Fitting an antibody to a Pasteurella multocida STAS-like domain

A phenylalanine sits in a loop of the STAS-like domain-containing protein from Pasteurella multocida, offering the only aromatic side chain in the site considered here. Nearby lie further loops carrying aspartates and a helix that mixes hydrophobic residues with a glutamate. The binder was an antibody Fv, the paired variable domains of a heavy and a light chain. Nothing was measured at the bench: every structure and outcome here came from a predictive model.

Target: MKRKQMTNEIKIYVKDFSDDPFGRDDNDGPFNGDKFRREYLSDAFKKFDKIIVDFDGLQAFPGTSFIGSAFVGLMTIDKIPYQTILSKLEVLPKDSVYPETVKIILNTQRHLTIGRL

Starting antibody: VH: DVQLQESGPSLVKPSQTLSLTCSVTGDSIAENFYSWIRKFPGNRLEYMGFVLFGIRIHYNPSLKSRISITRDTSKNQYYLDLNSVTTEDTATYYCANMRTPYWGQGTLVTVSA VL: DIVLTQSPATLSVTPGNSVSLSCRASQSVSNNLHWYQQKSHESPRLLIKYAKKLESGIPSRFSGSGSGTDFTLSINSVETEDFGMYFCQQEYTKNLTFGGGTKLEIK

The predicted pose of the binder on its target:
Amino acid sequence: MKRKQMTNEIKIYVKDFSDDPFGRDDNDGPFNGDKFRREYLSDAFKKFDKIIVDFDGLQAFPGTSFIGSAFVGLMTIDKIPYQTILSKLEVLPKDSVYPETVKIILNTQRHLTIGRL
Amino acid sequence: DVQLQESGPSLVKPSQTLSLTCSVTGDSIAENFYSWIRKFPGNRLEYMGFVLFGIRIHYNPSLKSRISITRDTSKNQYYLDLNSVTTEDTATYYCANMRTPYWGQGTLVTVSA
Amino acid sequence: DIVLTQSPATLSVTPGNSVSLSCRASQSVSNNLHWYQQKSHESPRLLIKYAKKLESGIPSRFSGSGSGTDFTLSINSVETEDFGMYFCQQEYTKNLTFGGGTKLEIK
């Protein structure tokens, strides 16, 4: 029997947080991107080699404020390097616009992982 | 208060390039999903492609060899070029933001010798 | 890639009666199925998003149901302004597709 190194992974369904998430932080509403990052993403990126985030089943597109606060916050608040996020993160549904939306938002803000005040 | 307006020629000859402009007011094309869609005389709608956040462009695979979508964020405009047109490309062409959504009024382009 | 088949192609109805329009997808689109209305000489108008969510400003006589591959648009007590074309549209994949449409016409 040949053993391979196993990748530790977690799958996170955005709809388990909310089926209508939106906004940046608590000023915008209770199911916002900062809260999703704190409750679902922050620990996952520290503990797992692969993080799968699945956007299927929502009742609205969550908007760029939600996605930005959730994913860019990993760089700016959790201090996780951009390349580490790219290497660990997979976004589903694969053929939807979500993978490219998240990647564009992260890439546009990639400079923000350089030293915080 | 977002408005989209298609502009360009109403008549194009076969084998030429169909070129259209979408002018957007009240929203930034760099911050949204902007598409080209066309309606054929038989009321069939066809999605042609989109610009994602002014950066990434996706094309309908059936058109990929002939279509080009570009943008100019300083003018808040995006563009459609469809090469090597035939009479089967006669349609009403719409620009749209599919998320809010907003649609232009459409422009009829006839491809005829 | 994903084919949306609408039936019937034409539906004749007397104002005041109710109708149902069908949209079937060639593979699952989950809830990522939207309904548009298009009247003559007008741009398409979104009615229902994500299979069931009524768009702001659309009359409550419109409703949507279904998930996966089978979807229905219902119009309760059709009014004269409702006549025109109806399209389903999927955004489950980046290659967005429309159904062939149902023409709703006066009987």

Residues are numbered sequentially along each chain, without an antibody numbering scheme. At the start, the heavy chain lay against the target's phenylalanine, F61, and the helix bearing V97, E100, T101 and I104. The light chain mainly met the target loops at D20, D56 to F61, and P93 to S96. Each variant was compared with the parent sequence, meaning the best design up to that point.

The first mutation was heavy-chain F33→W, in CDR-H1, where the phenylalanine rested against target F61 and V97. The calculation strongly disfavored it. The model could not place the variant with confidence, so no new contacts were available to explain why.

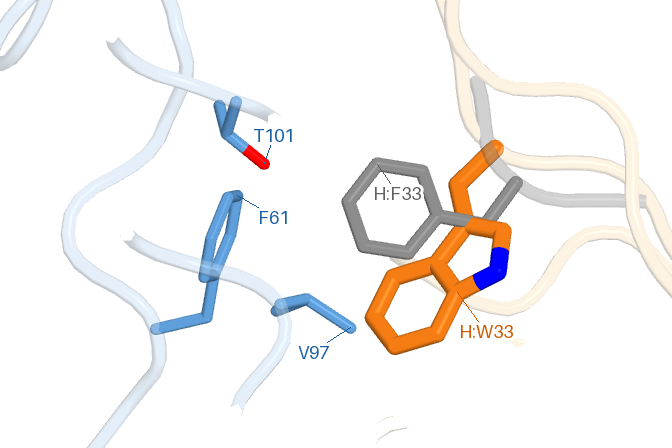
Heavy-chain F33→W near target F61, V97 and T101, with the old side chain gray, the new one orange and target residues blue. In every panel, a dashed line is a polar contact in that particular model; the description keeps to bonds found in a majority of the models.

Next came light-chain Y50→R + Y92→H. Y50, in CDR-L2, lay against target Q59 and A60 and hydrogen-bonded to the F61 backbone, while Y92, in CDR-L3, covered target P93. This variant was much less likely to bind, by the model, and had no reliable structure. Losing either tyrosine's broad ring could have mattered, but their effects could not be separated.

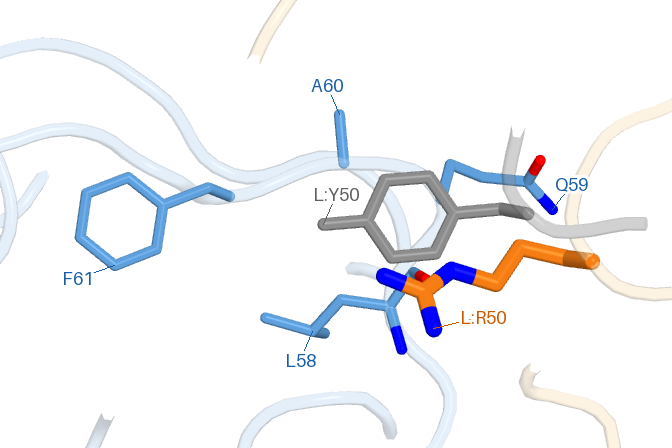
Light-chain Y50→R beside target L58, Q59, A60 and F61.

Light-chain K94→R altered a CDR-L3 lysine that touched target S96, V97 and E100, formed a salt bridge with E100 and shared a backbone hydrogen bond with D95. It was heavily disfavored by the calculation, and the binding arrangement became uncertain. Arginine keeps the charge, so the shape of lysine's slender side chain may have been what counted.

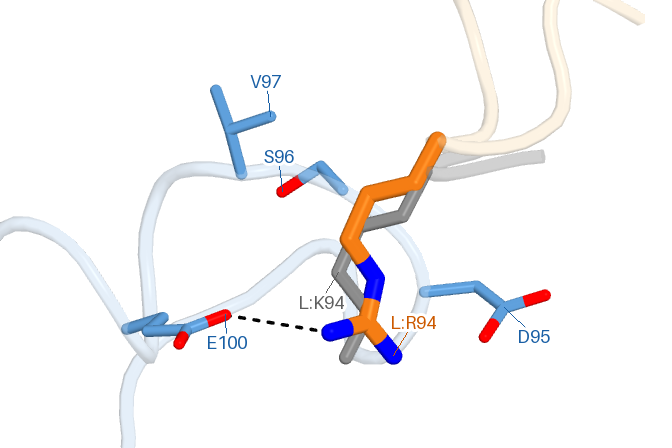
Light-chain K94→R with target D95, S96, V97 and E100.

The reverse exchange, heavy-chain R56→K, replaced a CDR-H2 arginine that formed its own salt bridge with target E100. The calculation favored it, and it entered the parent sequence. The lysine only grazed E100 and I104, so its contacts did not explain the gain, though this salt bridge appeared dispensable.

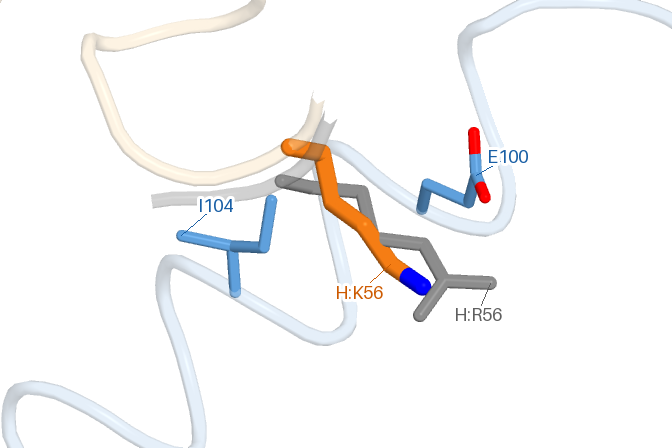
Heavy-chain R56→K near target E100 and I104.

Light-chain K53→R changed a CDR-L2 lysine that, in this parent, only skimmed target D20 and Q59. The calculation was indifferent, and lysine stayed. Arginine formed a salt bridge with D20, leaned on Q59 and hydrogen-bonded to its backbone. Exposed polar contacts compete with water, which may be why they added so little.

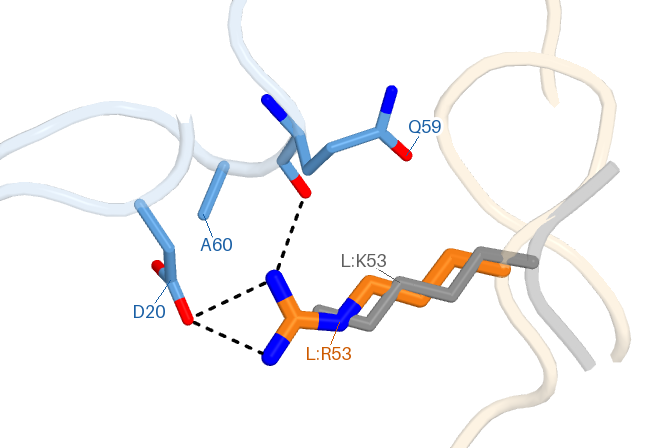
Light-chain K53→R beside target D20, Q59 and A60.

Heavy-chain F33→W was then tried with heavy-chain K56 in place, in a parent whose F33 touched target V97. The variant was about as likely to bind as its parent, by the model, and was set aside. Tryptophan kept the V97 contact, and heavy-chain H58 came to rest on target E100. The earlier penalty therefore seemed to depend on the surrounding sequence or on uncertainty in the prediction.

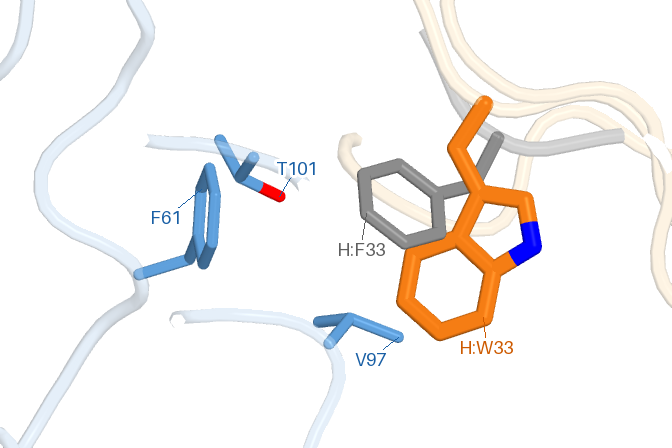
Heavy-chain F33→W with target F61, V97 and T101.

Heavy-chain L52→R put a charge in CDR-H2 where leucine had nestled against target I104. The model rated it far less likely to bind and settled on no dependable complex. A long, charged side chain probably suited this hydrophobic spot poorly, even with target E100 nearby.

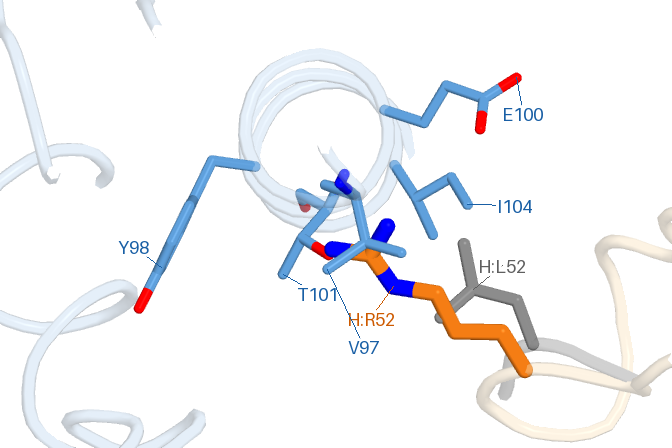
Heavy-chain L52→R, overlaid on the parent's pose, with target V97, Y98, E100, T101 and I104.

One position along, heavy-chain F53→L replaced a ring that spanned target T64, T101 and I104. This mutation was favored by the calculation and carried forward. Leucine held on to I104 alone. A smaller, more flexible hydrophobic group may have sat more easily against the helix, despite touching less of it.

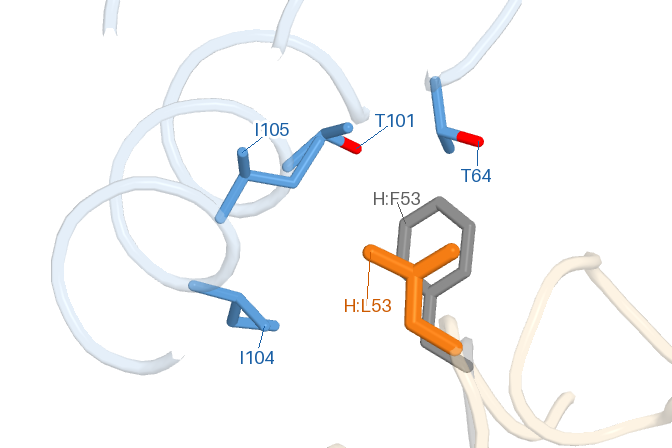
Heavy-chain F53→L among target T64, T101, I104 and I105.

Heavy-chain E31→D shortened a CDR-H1 glutamate that scarcely reached target T64. The model saw no real difference, and the parent stood. Aspartate was just as marginal, as might be expected at the edge of an interface.

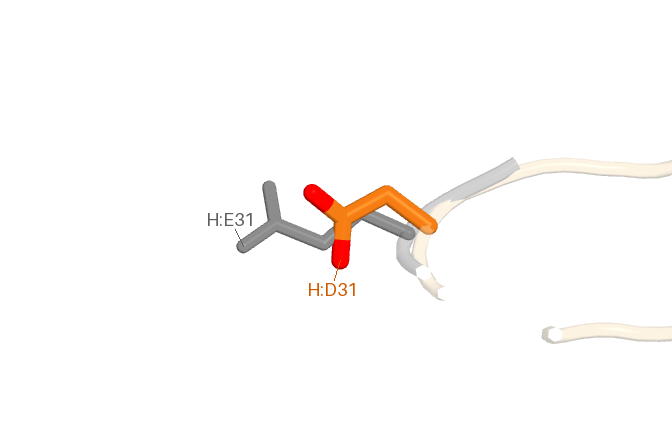
Heavy-chain E31→D, with no target residue close enough to draw.

Light-chain K53→N removed the charge from a lysine that now formed a salt bridge with target D20. It was neither favored nor disfavored by the calculation and was not kept. Asparagine lay against target Q59, hydrogen-bonding to its side chain and backbone, so one kind of polar contact apparently stood in for another.

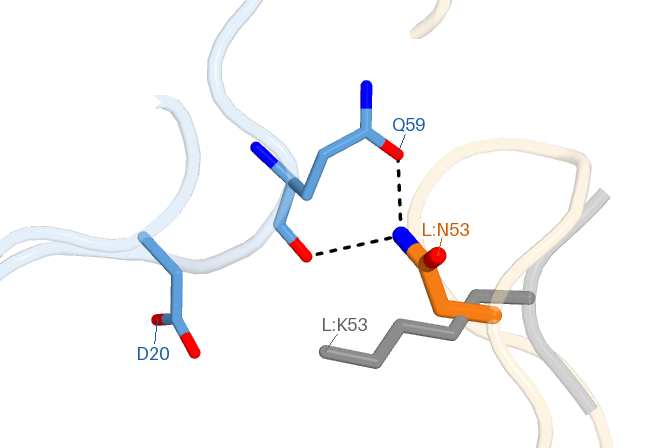
Light-chain K53→N near target D20 and Q59.

Heavy-chain E31→L swapped the glutamate on the fringe of target T64 for a hydrophobic residue. The predicted likelihood of binding was essentially unchanged, so glutamate remained. Leucine also only brushed T64, suggesting that this position was too remote for its chemistry to count.

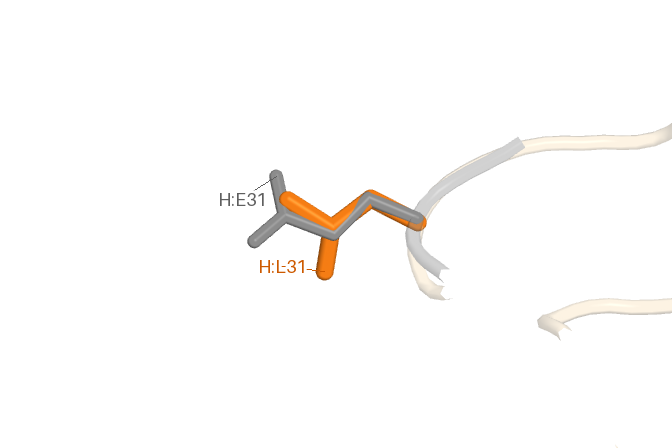
Heavy-chain E31→L, shown without target residues because none lay near enough.

Light-chain K94→F replaced the lysine running along target D95, S96 and V97, with its backbone hydrogen bond to D95 and salt bridge to E100. The calculation disfavored it by a wide margin and gave no trustworthy structure. Phenylalanine and arginine differ in charge but both end in a broad, flat group, which this position may have been unable to accommodate.

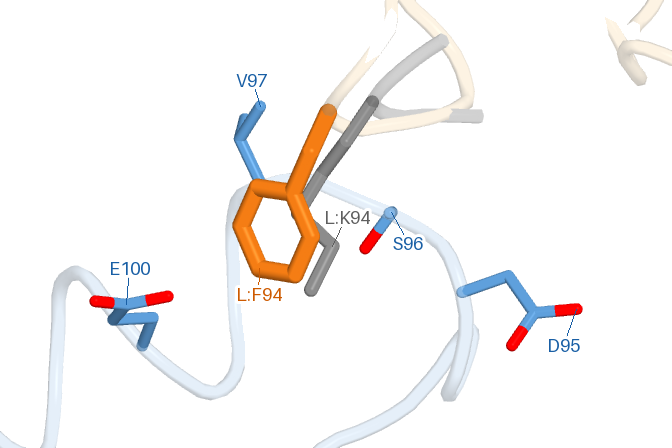
Light-chain K94→F with target D95, S96, V97 and E100.

Another variant combined heavy-chain L53→H + light-chain Y50→E. The leucine had touched target I104, and the tyrosine had lain along target Q59 and A60, bonded to the F61 backbone. The pair was far less likely to bind, by the model, which could not position it reliably. Both mutations made a packing residue more polar, and either could have been responsible.

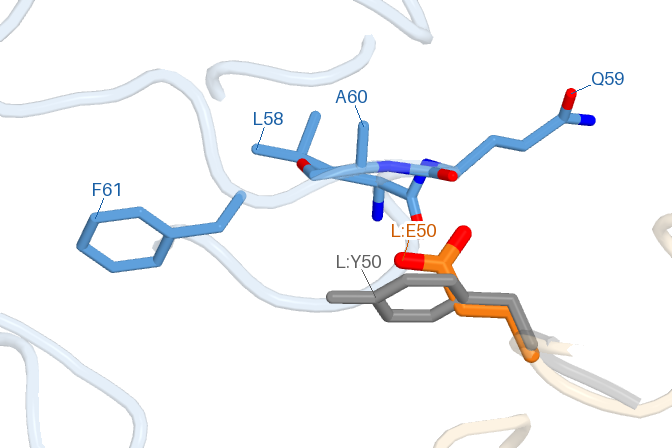
Light-chain Y50→E, overlaid on the parent's pose, beside target L58, Q59, A60 and F61.

Heavy-chain I55→V trimmed a CDR-H2 isoleucine that made only glancing contact with target I104 and T108. The variant was more likely to bind, by the model, and became the parent sequence. Valine settled against I104, and heavy-chain K56 formed a salt bridge with target E100. The shorter side chain may have let the loop sit closer to the helix.

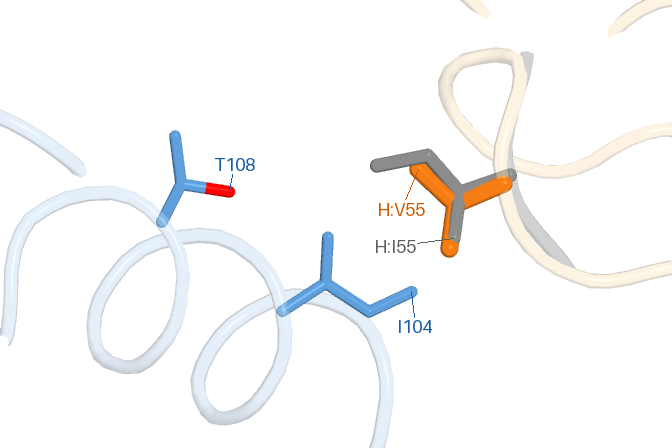
Heavy-chain I55→V near target I104 and T108.

Heavy-chain H58→Y + light-chain K53→R changed a CDR-H2 histidine hydrogen-bonded to target E100 and the lysine paired with target D20. The calculation favored the combination, and both mutations were retained. Tyrosine hardly reached E100, while arginine kept the D20 salt bridge and added packing and a backbone hydrogen bond at Q59. Light-chain K94 gained a hydrogen bond to the target's D95 backbone, but it and heavy-chain K56 both lost their salt bridges to E100. The arginine alone had been neutral in an earlier parent, but the tyrosine was never tested alone, so neither could be given the credit.

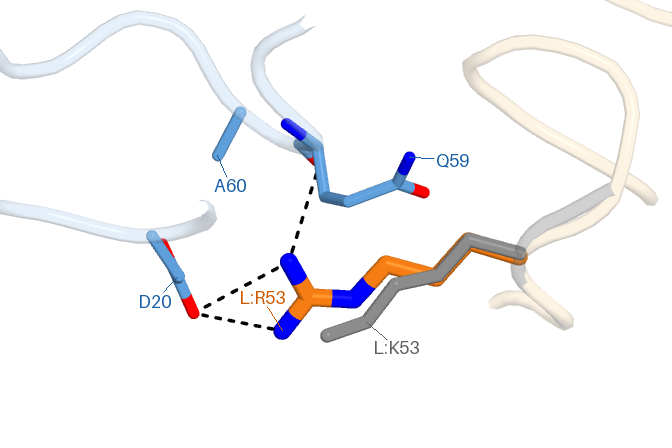
Light-chain K53→R with target D20, Q59 and A60.

Heavy-chain F33→W returned in this new parent, where the phenylalanine touched target F61 and V97. The calculation had no clear preference, and phenylalanine stayed. Tryptophan contacted V97 but not F61, so its larger ring again seemed to offer nothing extra.

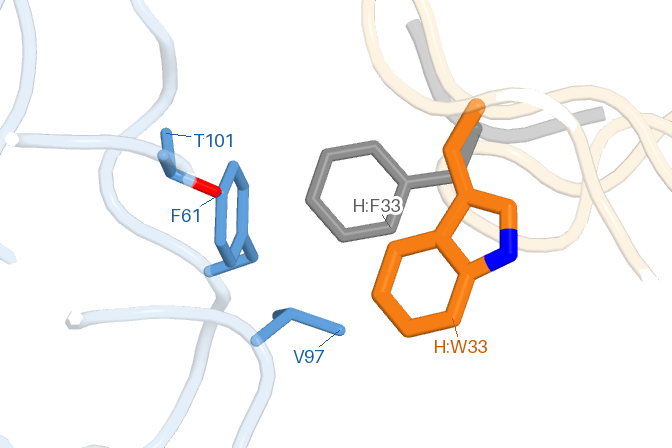
Heavy-chain F33→W beside target F61, V97 and T101.

Light-chain Y50→P changed, by itself, the tyrosine that covered target Q59 and A60 and hydrogen-bonded to the F61 backbone. It was disfavored by the calculation and dropped. Proline touched only Q59, and light-chain R53 lost its bond to that residue's backbone. Proline has neither tyrosine's reach nor a hydrogen-bond donor, which probably weakened the modelled hold on this loop.

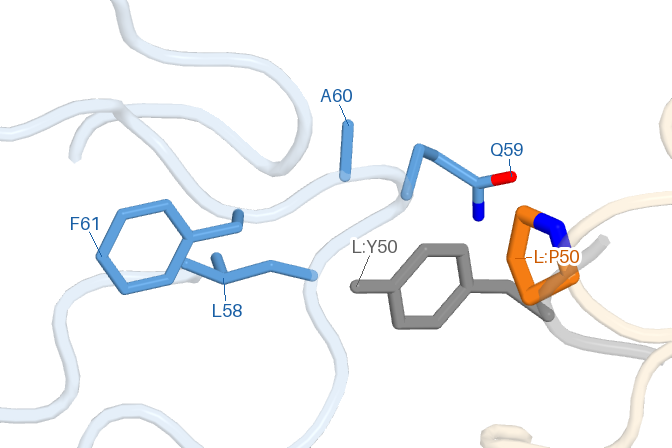
Light-chain Y50→P with target L58, Q59, A60 and F61.

The best design overall carried heavy-chain F53→L + I55→V + R56→K + H58→Y and light-chain K53→R. By the model, it was far more likely to bind than the starting antibody, and its interface was predicted with confidence.

Final antibody: VH: DVQLQESGPSLVKPSQTLSLTCSVTGDSIAENFYSWIRKFPGNRLEYMGFVLLGVKIYYNPSLKSRISITRDTSKNQYYLDLNSVTTEDTATYYCANMRTPYWGQGTLVTVSA VL: DIVLTQSPATLSVTPGNSVSLSCRASQSVSNNLHWYQQKSHESPRLLIKYAKRLESGIPSRFSGSGSGTDFTLSINSVETEDFGMYFCQQEYTKNLTFGGGTKLEIK

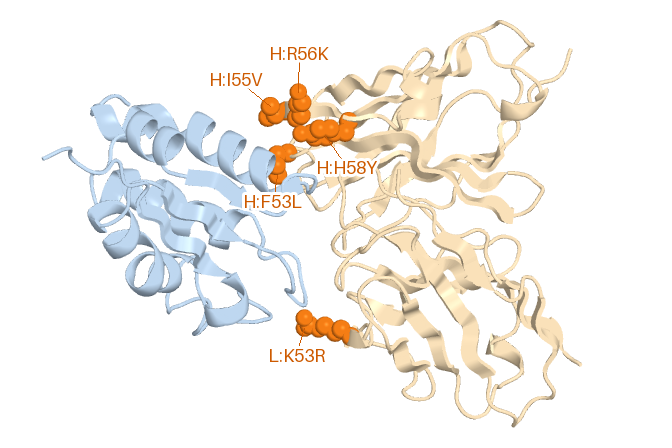
The whole final complex, with the target pale blue, the antibody pale orange and side chains that differ from the start as orange spheres.

Against this target, the predictions favored modestly sized hydrophobic side chains on the helix. Heavy-chain L52, L53 and V55 gathered around target I104, with L53 also reaching T101 and I105 in the final structure. Heavy-chain F33 and F50 covered target V97, and F33 joined heavy-chain R99 against target F61. Arginine at heavy-chain 52 was one to avoid, and tryptophan at heavy-chain 33 never helped.

Along the target's loops, the predictions favored side chains that combined packing with hydrogen bonds to the backbone: tyrosine at light-chain 50 for target Q59 to F61, and lysine, rather than arginine or phenylalanine, at light-chain 94 for target D95 to V97. Light-chain S30, N31, Y92 and T93 supplied further contacts, though none was tested alone. Light-chain 53 accepted several polar residues, and heavy-chain 31 mattered little. Salt bridges were a poor guide, since the most favored design made none with target E100.